# Mutating a minibinder against a bacterial response regulator

The starting design is a helical minibinder of 91 residues that sits with its first two helices against the target, a DNA-binding response regulator from Pseudomonadota (possibly just one domain of it). All structures and binding outcomes here are computed predictions, and none comes from an assay.

Target sequence: MPDRNQANLLTVYLLEHVNAIRTRQLGLLGRMAGIRVAGSGASATTELAGLMRHRPDVVLISLGTGYAHALQEVRTLRSMLPDTIVIVLADNLGPPLRRACLKAGGSYCFDKTLELDALRLVMAGLAATSRP

Starting binder: MSKEEETDKMALIAMAFLIIALKNGKISADKAMKIIKELIEVGSFIKKPIKKVEKILSKASKSENPEKVINEAYELVMKAIKKFDKKVKNQ

Folding the sequences together gives this model.
Amino acid sequence: MPDRNQANLLTVYLLEHVNAIRTRQLGLLGRMAGIRVAGSGASATTELAGLMRHRPDVVLISLGTGYAHALQEVRTLRSMLPDTIVIVLADNLGPPLRRACLKAGGSYCFDKTLELDALRLVMAGLAATSRP
Amino acid sequence: MSKEEETDKMALIAMAFLIIALKNGKISADKAMKIIKELIEVGSFIKKPIKKVEKILSKASKSENPEKVINEAYELVMKAIKKFDKKVKNQ
Repeated sequence: MPDRNQANLLTVYLLEHVNAIRTRQLGLLGRMAGIRVAGSGASATTELAGLMRHRPDVVLISLGTGYAHALQEVRTLRSMLPDTIVIVLADNLGPPLRRACLKAGGSYCFDKTLELDALRLVMAGLAATSRP
Repeated sequence: MSKEEETDKMALIAMAFLIIALKNGKISADKAMKIIKELIEVGSFIKKPIKKVEKILSKASKSENPEKVINEAYELVMKAIKKFDKKVKNQ
């Protein structure tokens, strides 16, 4: 039987500025098998020490208004945590913004509303493959 | 590169970004100082440069030109990153 010890869980750090959305997203993540939420907060800026301390496998970062600053946060995450997978979530994610997210270093880029199924599939795949 | 060296490099990068966020008004000075103190506790070999940056930034509220003081702190962090990169190359 597989070991049910949580030591091999995919660790996730959630960055979302809006409290109500962050709470909903934490609930979603808490229902995903193979995943442990290492921390959460409003932005990469406010969570710098926690991000360094936990060195999560995955960062979920939600773009709010002011995309330039949020994309700079993605670049910083890639520089600071080169082994961490960065998944970018945004509203109204058209092709130019999608290209900008990937260019900044996002490994995946999903519409926060329309692509939740794709997000769940990627997270499940990462959880399965990160535990050899 | 050792795990301690990786942690030190990550802390310097985080510090540089934090100072940029402070300069651009994305974070308050009080919250930035709290994060700086947390970063000091994470690093292994960079505590002295980070404490020097902390001292410079603490003076910004009393300075006639706070932006100049913040720029000075940024330059110290960038110098520390350059010294770190030179040290790693010479190994």

Binder helix 1 does most of the touching. Its T7 hydrogen bonds to target R55, while M10, A11, I13, A14 and L18 cover a largely nonpolar patch made of target L48, M52, S79, M80 and L81. Binder F17 lies among target T45, L48, Q72, E73 and T76, and K26, in the following loop, reaches target H69. From helix 2, I35, E38 and V42 meet target L48, A49 and M52, respectively.

Each mutant is built on and compared with the parent, meaning the best design up to that point.

## Helix 2 beside target M52

Swapping in V42→I is predicted to make a stronger binder. The valine touches only target M52, whereas isoleucine, one carbon larger, also reaches A49 and R53. Binder I35 loses touch with target L48, but the wider nonpolar coverage at position 42 probably outweighs that. This mutant becomes the parent.

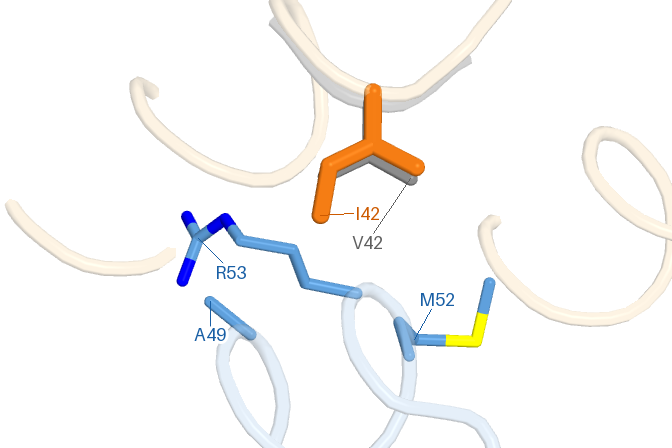
V42→I beside target A49, M52 and R53, with the old side chain in gray, the new one in orange and target residues in blue. Dashes in these pictures mark polar contacts in a single prediction; a bond that most other predictions lack is treated as absent in the text.

## Along helix 1

A21→M is neutral for predicted binding. The alanine only grazes target T45, and the longer methionine extends to H69. Meanwhile binder I35 regains target L48 and binder I27 lets go of T45, so the mutant appears to trade contacts without improving the fit. The parent stays.

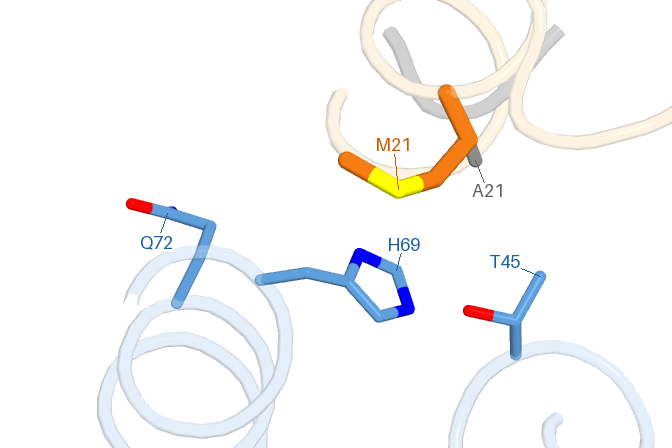
A21→M with target T45, H69 and Q72.

With F17→Y introduced, predicted affinity falls. Tyrosine hydrogen bonds to target T45 and keeps L48, E73 and T76, but drops H69 and Q72; binder I35 also picks up target L48. My reading is that the hydroxyl makes the ring too long to settle comfortably here, and the new hydrogen bond doesn't pay for that. The parent keeps F17.

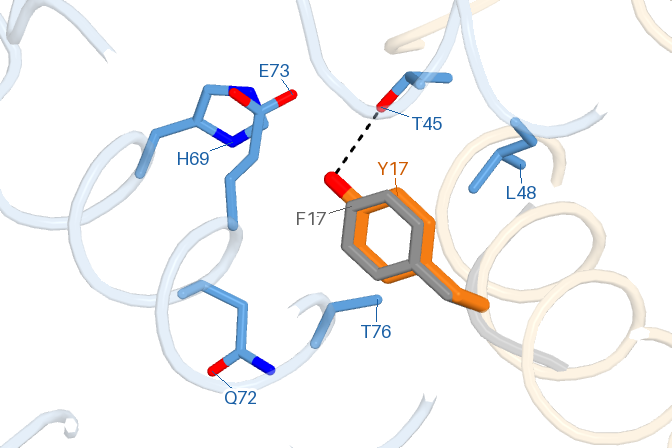
F17→Y among target T45, L48, H69, Q72, E73 and T76.

The next mutation is K3→R, and the modelled result is better binding. The lysine makes only slight contact with target R55, and the arginine puts its positive charge near that same positive residue. Like charges ordinarily repel, so the contacts don't explain the gain. R3 is carried forward.

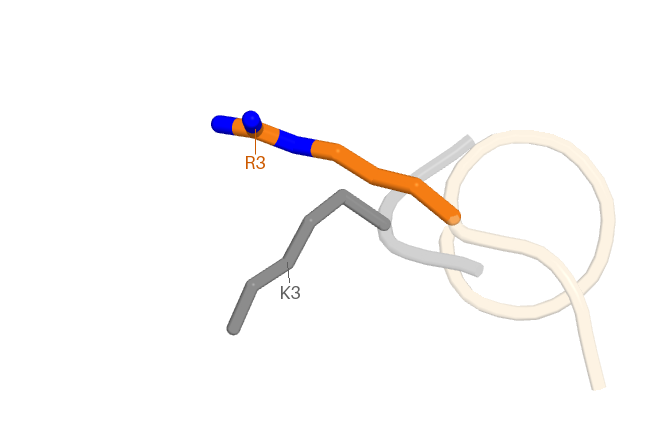
K3→R, with no target residue near enough to be drawn.

## The loop and the residues around target L48

The L18→E, I27→V mutant should bind far less tightly than the parent. Binder L18 normally rests against target L48 and binder I27 against T45, but the mutant has no reliable predicted pose from which to read new contacts. A carboxylate pressed against leucine would lose water without gaining a partner, which makes E18 the likelier culprit, though the two mutations aren't separated. Both are dropped.

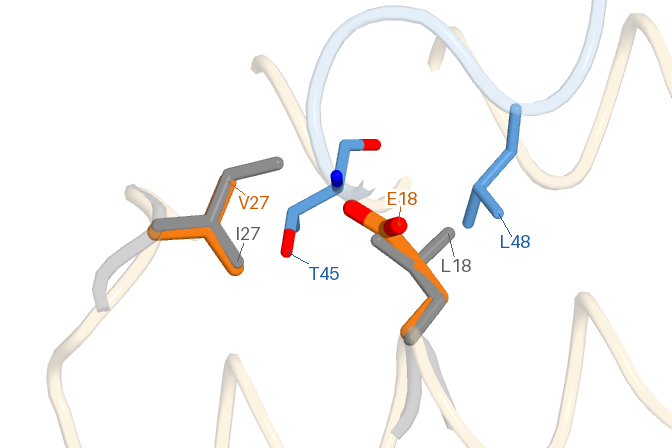
L18→E and I27→V near target T45 and L48, with the mutant laid onto the parent's pose.

Swapping in I35→M leaves a far weaker binder in the prediction. In this parent, I35 touches target T46. The methionine finds no consistent contact, and the whole binder docks differently. The branched isoleucine may hold helix 2 in a position that flexible methionine can't maintain, so I35 stays.

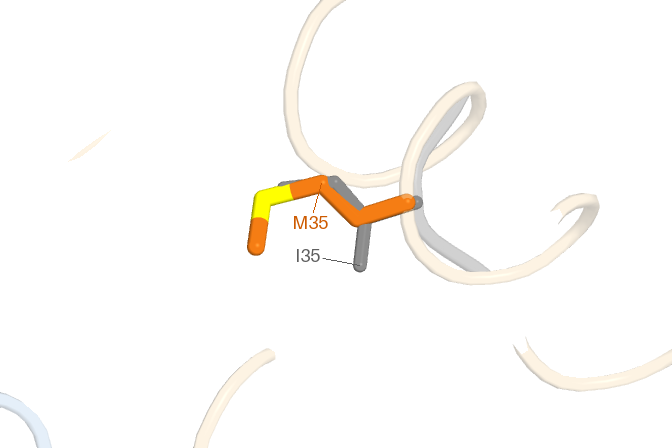
I35→M, with the parent laid onto the new pose and no target residue near enough to be drawn.

K26→G is unfavorable for predicted binding. The lysine lies against target H69, while glycine has no side chain and makes no lasting contact. Binder R3 settles against target R55, but in this parent that apparently doesn't make up for the lost contact or a looser loop. The mutation is not kept.

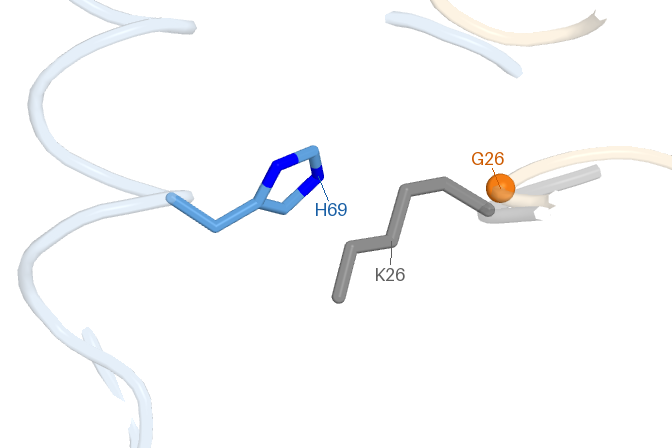
K26→G beside target H69.

## Helices 2 and 3

With I42→L and I50→L introduced together, computed affinity rises. Binder L42 keeps target A49 and M52 but gives up R53, and binder position 50, in helix 3, has no regular target contact before or after. Elsewhere, binder E6 forms a salt bridge with target R55. Leucine suits helices well, so the pair may subtly improve how the binder sits, but neither mutation can take the credit alone. Both enter the parent.

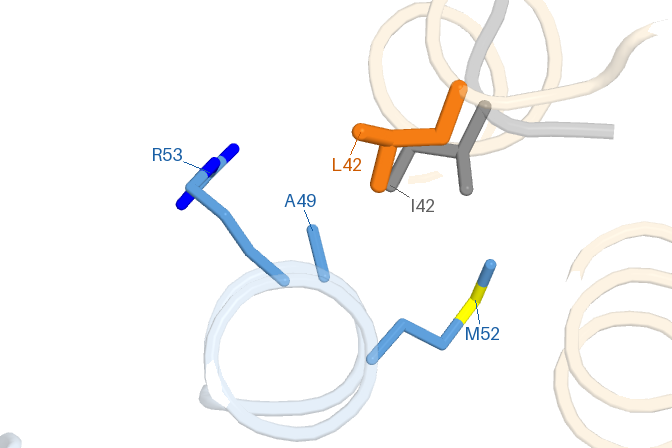
I42→L beside target A49, M52 and R53.

## The surface around target T45 and Q72

Changing the binder by F17→H enhances predicted binding. Histidine hydrogen bonds to both target T45 and T76 while still lying against L48 and E73. It gives up H69 and Q72 just as tyrosine does, so that loss alone can't explain the tyrosine result. More likely, a compact ring with polar nitrogens fits between the threonine hydroxyls better than a long phenol. H17 is carried forward.

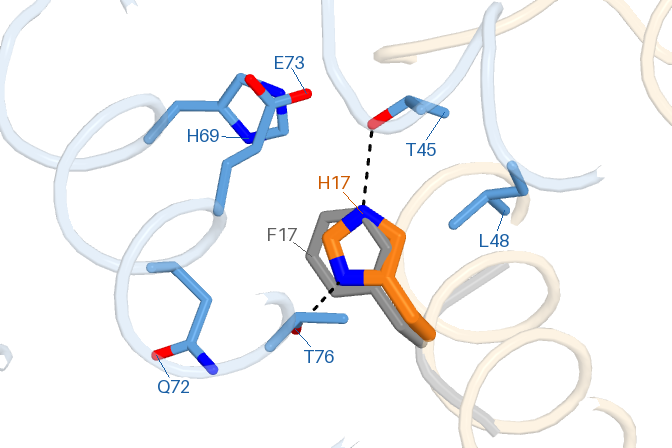
F17→H among target T45, L48, H69, Q72, E73 and T76.

The A21→M, K26→G mutant should bind more tightly than the parent. Binder M21 now rests on target Q72, where the alanine only brushed T45, and G26 retains just a faint contact with target H69. Binder R3 gains a backbone hydrogen bond to target R55, binder L39 moves from target A49 to M52, and binder E38 loses a salt bridge with target R53.

Singly, on earlier parents, these mutations were predicted to be neutral and harmful, respectively. Glycine may make room for the methionine, or H17 may have changed what fits near Q72; the comparisons can't tell which. Both are kept.

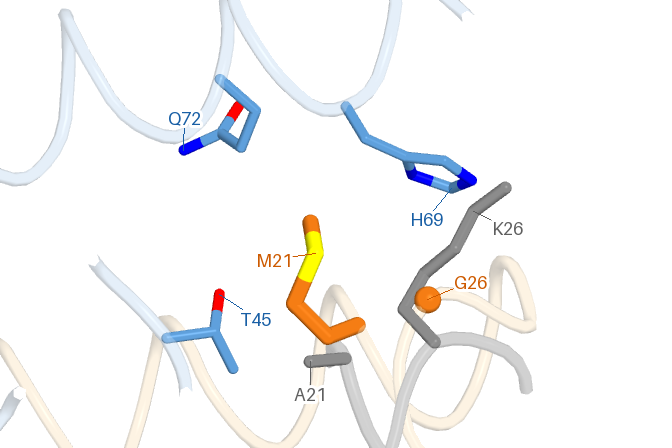
A21→M and K26→G with target T45, H69 and Q72.

Swapping in I27→D is expected to give a weaker binder. Isoleucine sits against target T45, but aspartate hardly reaches it, and binder H17 loses its contact with target L48. A short, charged side chain probably withdraws nonpolar support from this corner of the interface. The parent keeps I27.

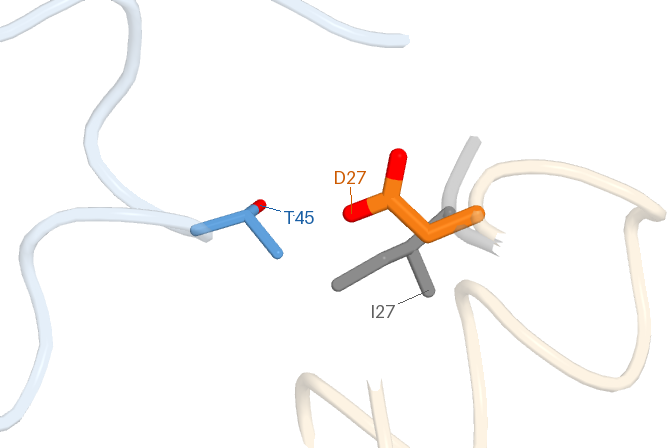
I27→D beside target T45.

## The flanks of helix 1

A11→G is neutral for modelled binding. In this parent the alanine only skims target M52, and glycine does the same, so the methyl group seems to contribute little. A11 stays.

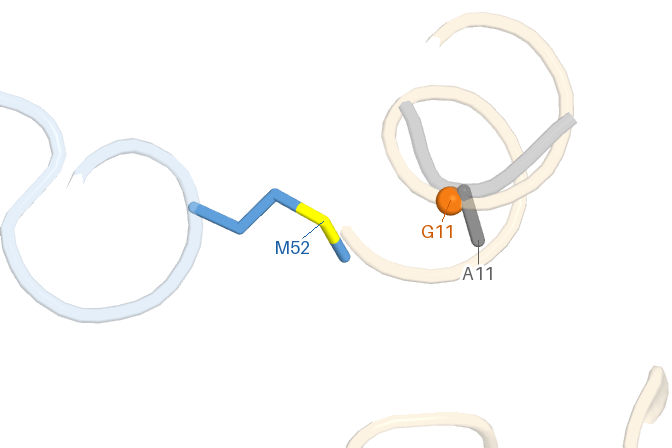
A11→G beside target M52.

With I13→L and I20→L introduced, predicted affinity holds steady. Binder L13 covers target S79 and M80 as isoleucine does. Binder L20 loses the hold that I20 has on target Q72, while binder M10 gains target L81. These small shifts may cancel, and the parent is unchanged.

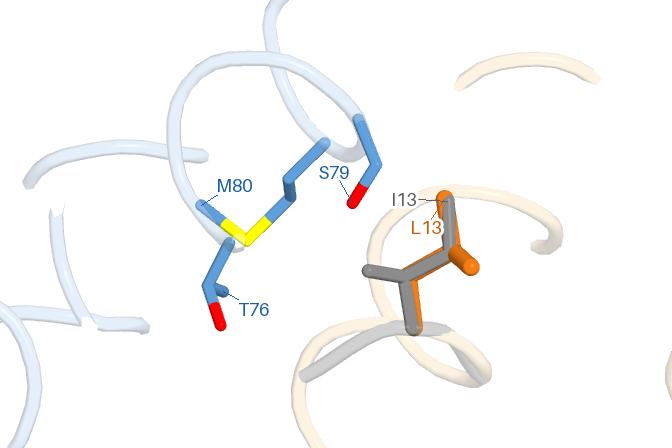
I13→L with target T76, S79 and M80.

## Facing target L48 and A49

The binder next takes L18→V and E38→Q, with no net effect on computed binding. The shorter V18 scarcely reaches target L48, which binder I35 also loses, while Q38 meets target A49 as glutamate does. In exchange, binder N24 makes a backbone hydrogen bond to target H69, I35 reaches target T45, and L42 reaches target R53. A smaller nonpolar residue at 18 and an uncharged one at 38 thus look tolerable together, but neither is adopted.

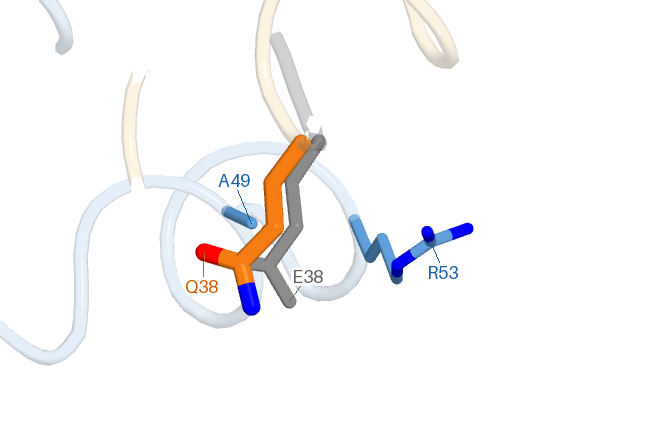
E38→Q beside target A49 and R53.

The E38→Q, L42→W mutant should bind far less tightly than the parent. Binder E38 normally touches target A49, and L42 touches A49 and M52, but no dependable pose emerges for the mutant. Since Q38 is tolerated alongside V18, suspicion falls on tryptophan, probably too bulky for a site that accepts valine, isoleucine and leucine. Both mutations are discarded.

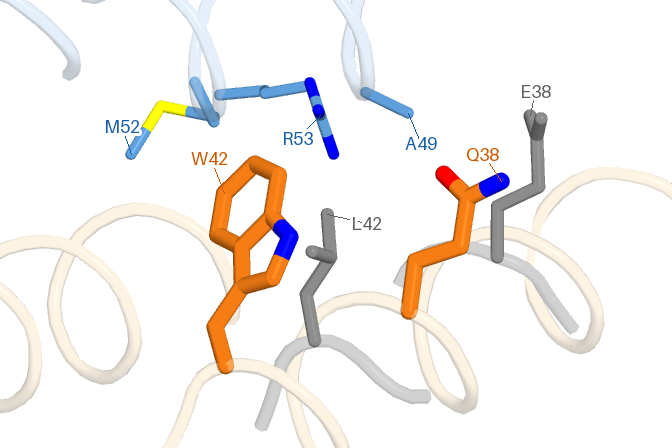
L42→W and E38→Q with target A49, M52 and R53.

## Helix 3

Swapping in S61→K should leave an equally good binder. Neither serine nor lysine keeps any contact with the target, so the added charge presumably has little bearing on the interface. The parent stays.

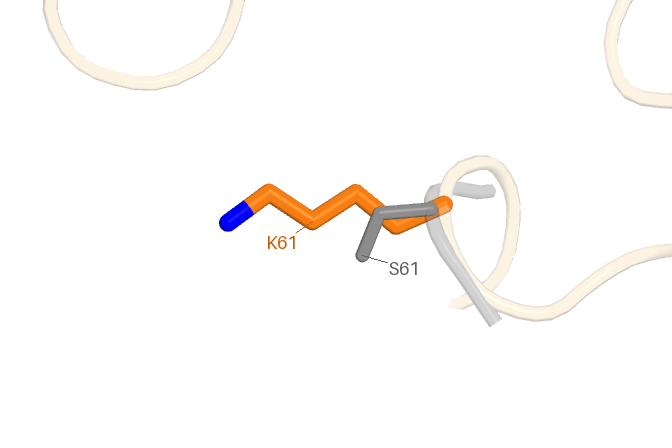
S61→K, with no target residue near enough to be drawn.

## The resulting complex

The best design overall is the parent produced by the A21→M, K26→G mutant. Relative to the start it carries K3→R, F17→H, A21→M, K26→G, V42→L and I50→L. It is predicted to bind far better than the starting design, with a confidently modelled interface.

Final binder: MSREEETDKMALIAMAHLIIMLKNGGISADKAMKIIKELIELGSFIKKPLKKVEKILSKASKSENPEKVINEAYELVMKAIKKFDKKVKNQ

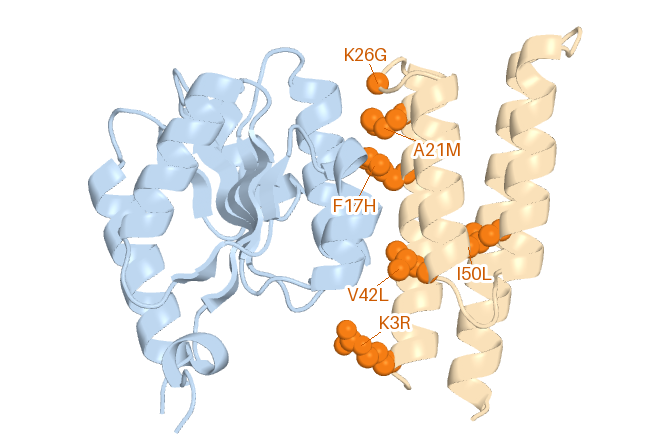
The whole final complex, with the target in pale blue, the binder in pale orange and side chains that differ from the start as orange spheres.

## What this target wants

The predictions favor nonpolar cover over target L48, A49, M52 and M80, supplied by binder M10, I13, A14, L18, I35, L39 and L42. Position 42 does best with a medium aliphatic side chain, and isoleucine is preferred at 27 and 35.

At binder position 17 they favor histidine, a compact ring that hydrogen bonds to target T45 and T76. Binder I20 and M21 cover neighboring target Q72, with M21 helping only when introduced alongside G26. Target R55 anchors the start of helix 1 through a salt bridge from binder E6 and hydrogen bonds involving T7 and R3. Binder positions 11 and 61 tolerate the changes tried.

The predictions argue against tyrosine at binder position 17, aspartate at 27, methionine at 35, and glycine at 26 without the accompanying changes. Glutamate at 18 and tryptophan at 42 also look worth avoiding, though each appears only in a double mutant.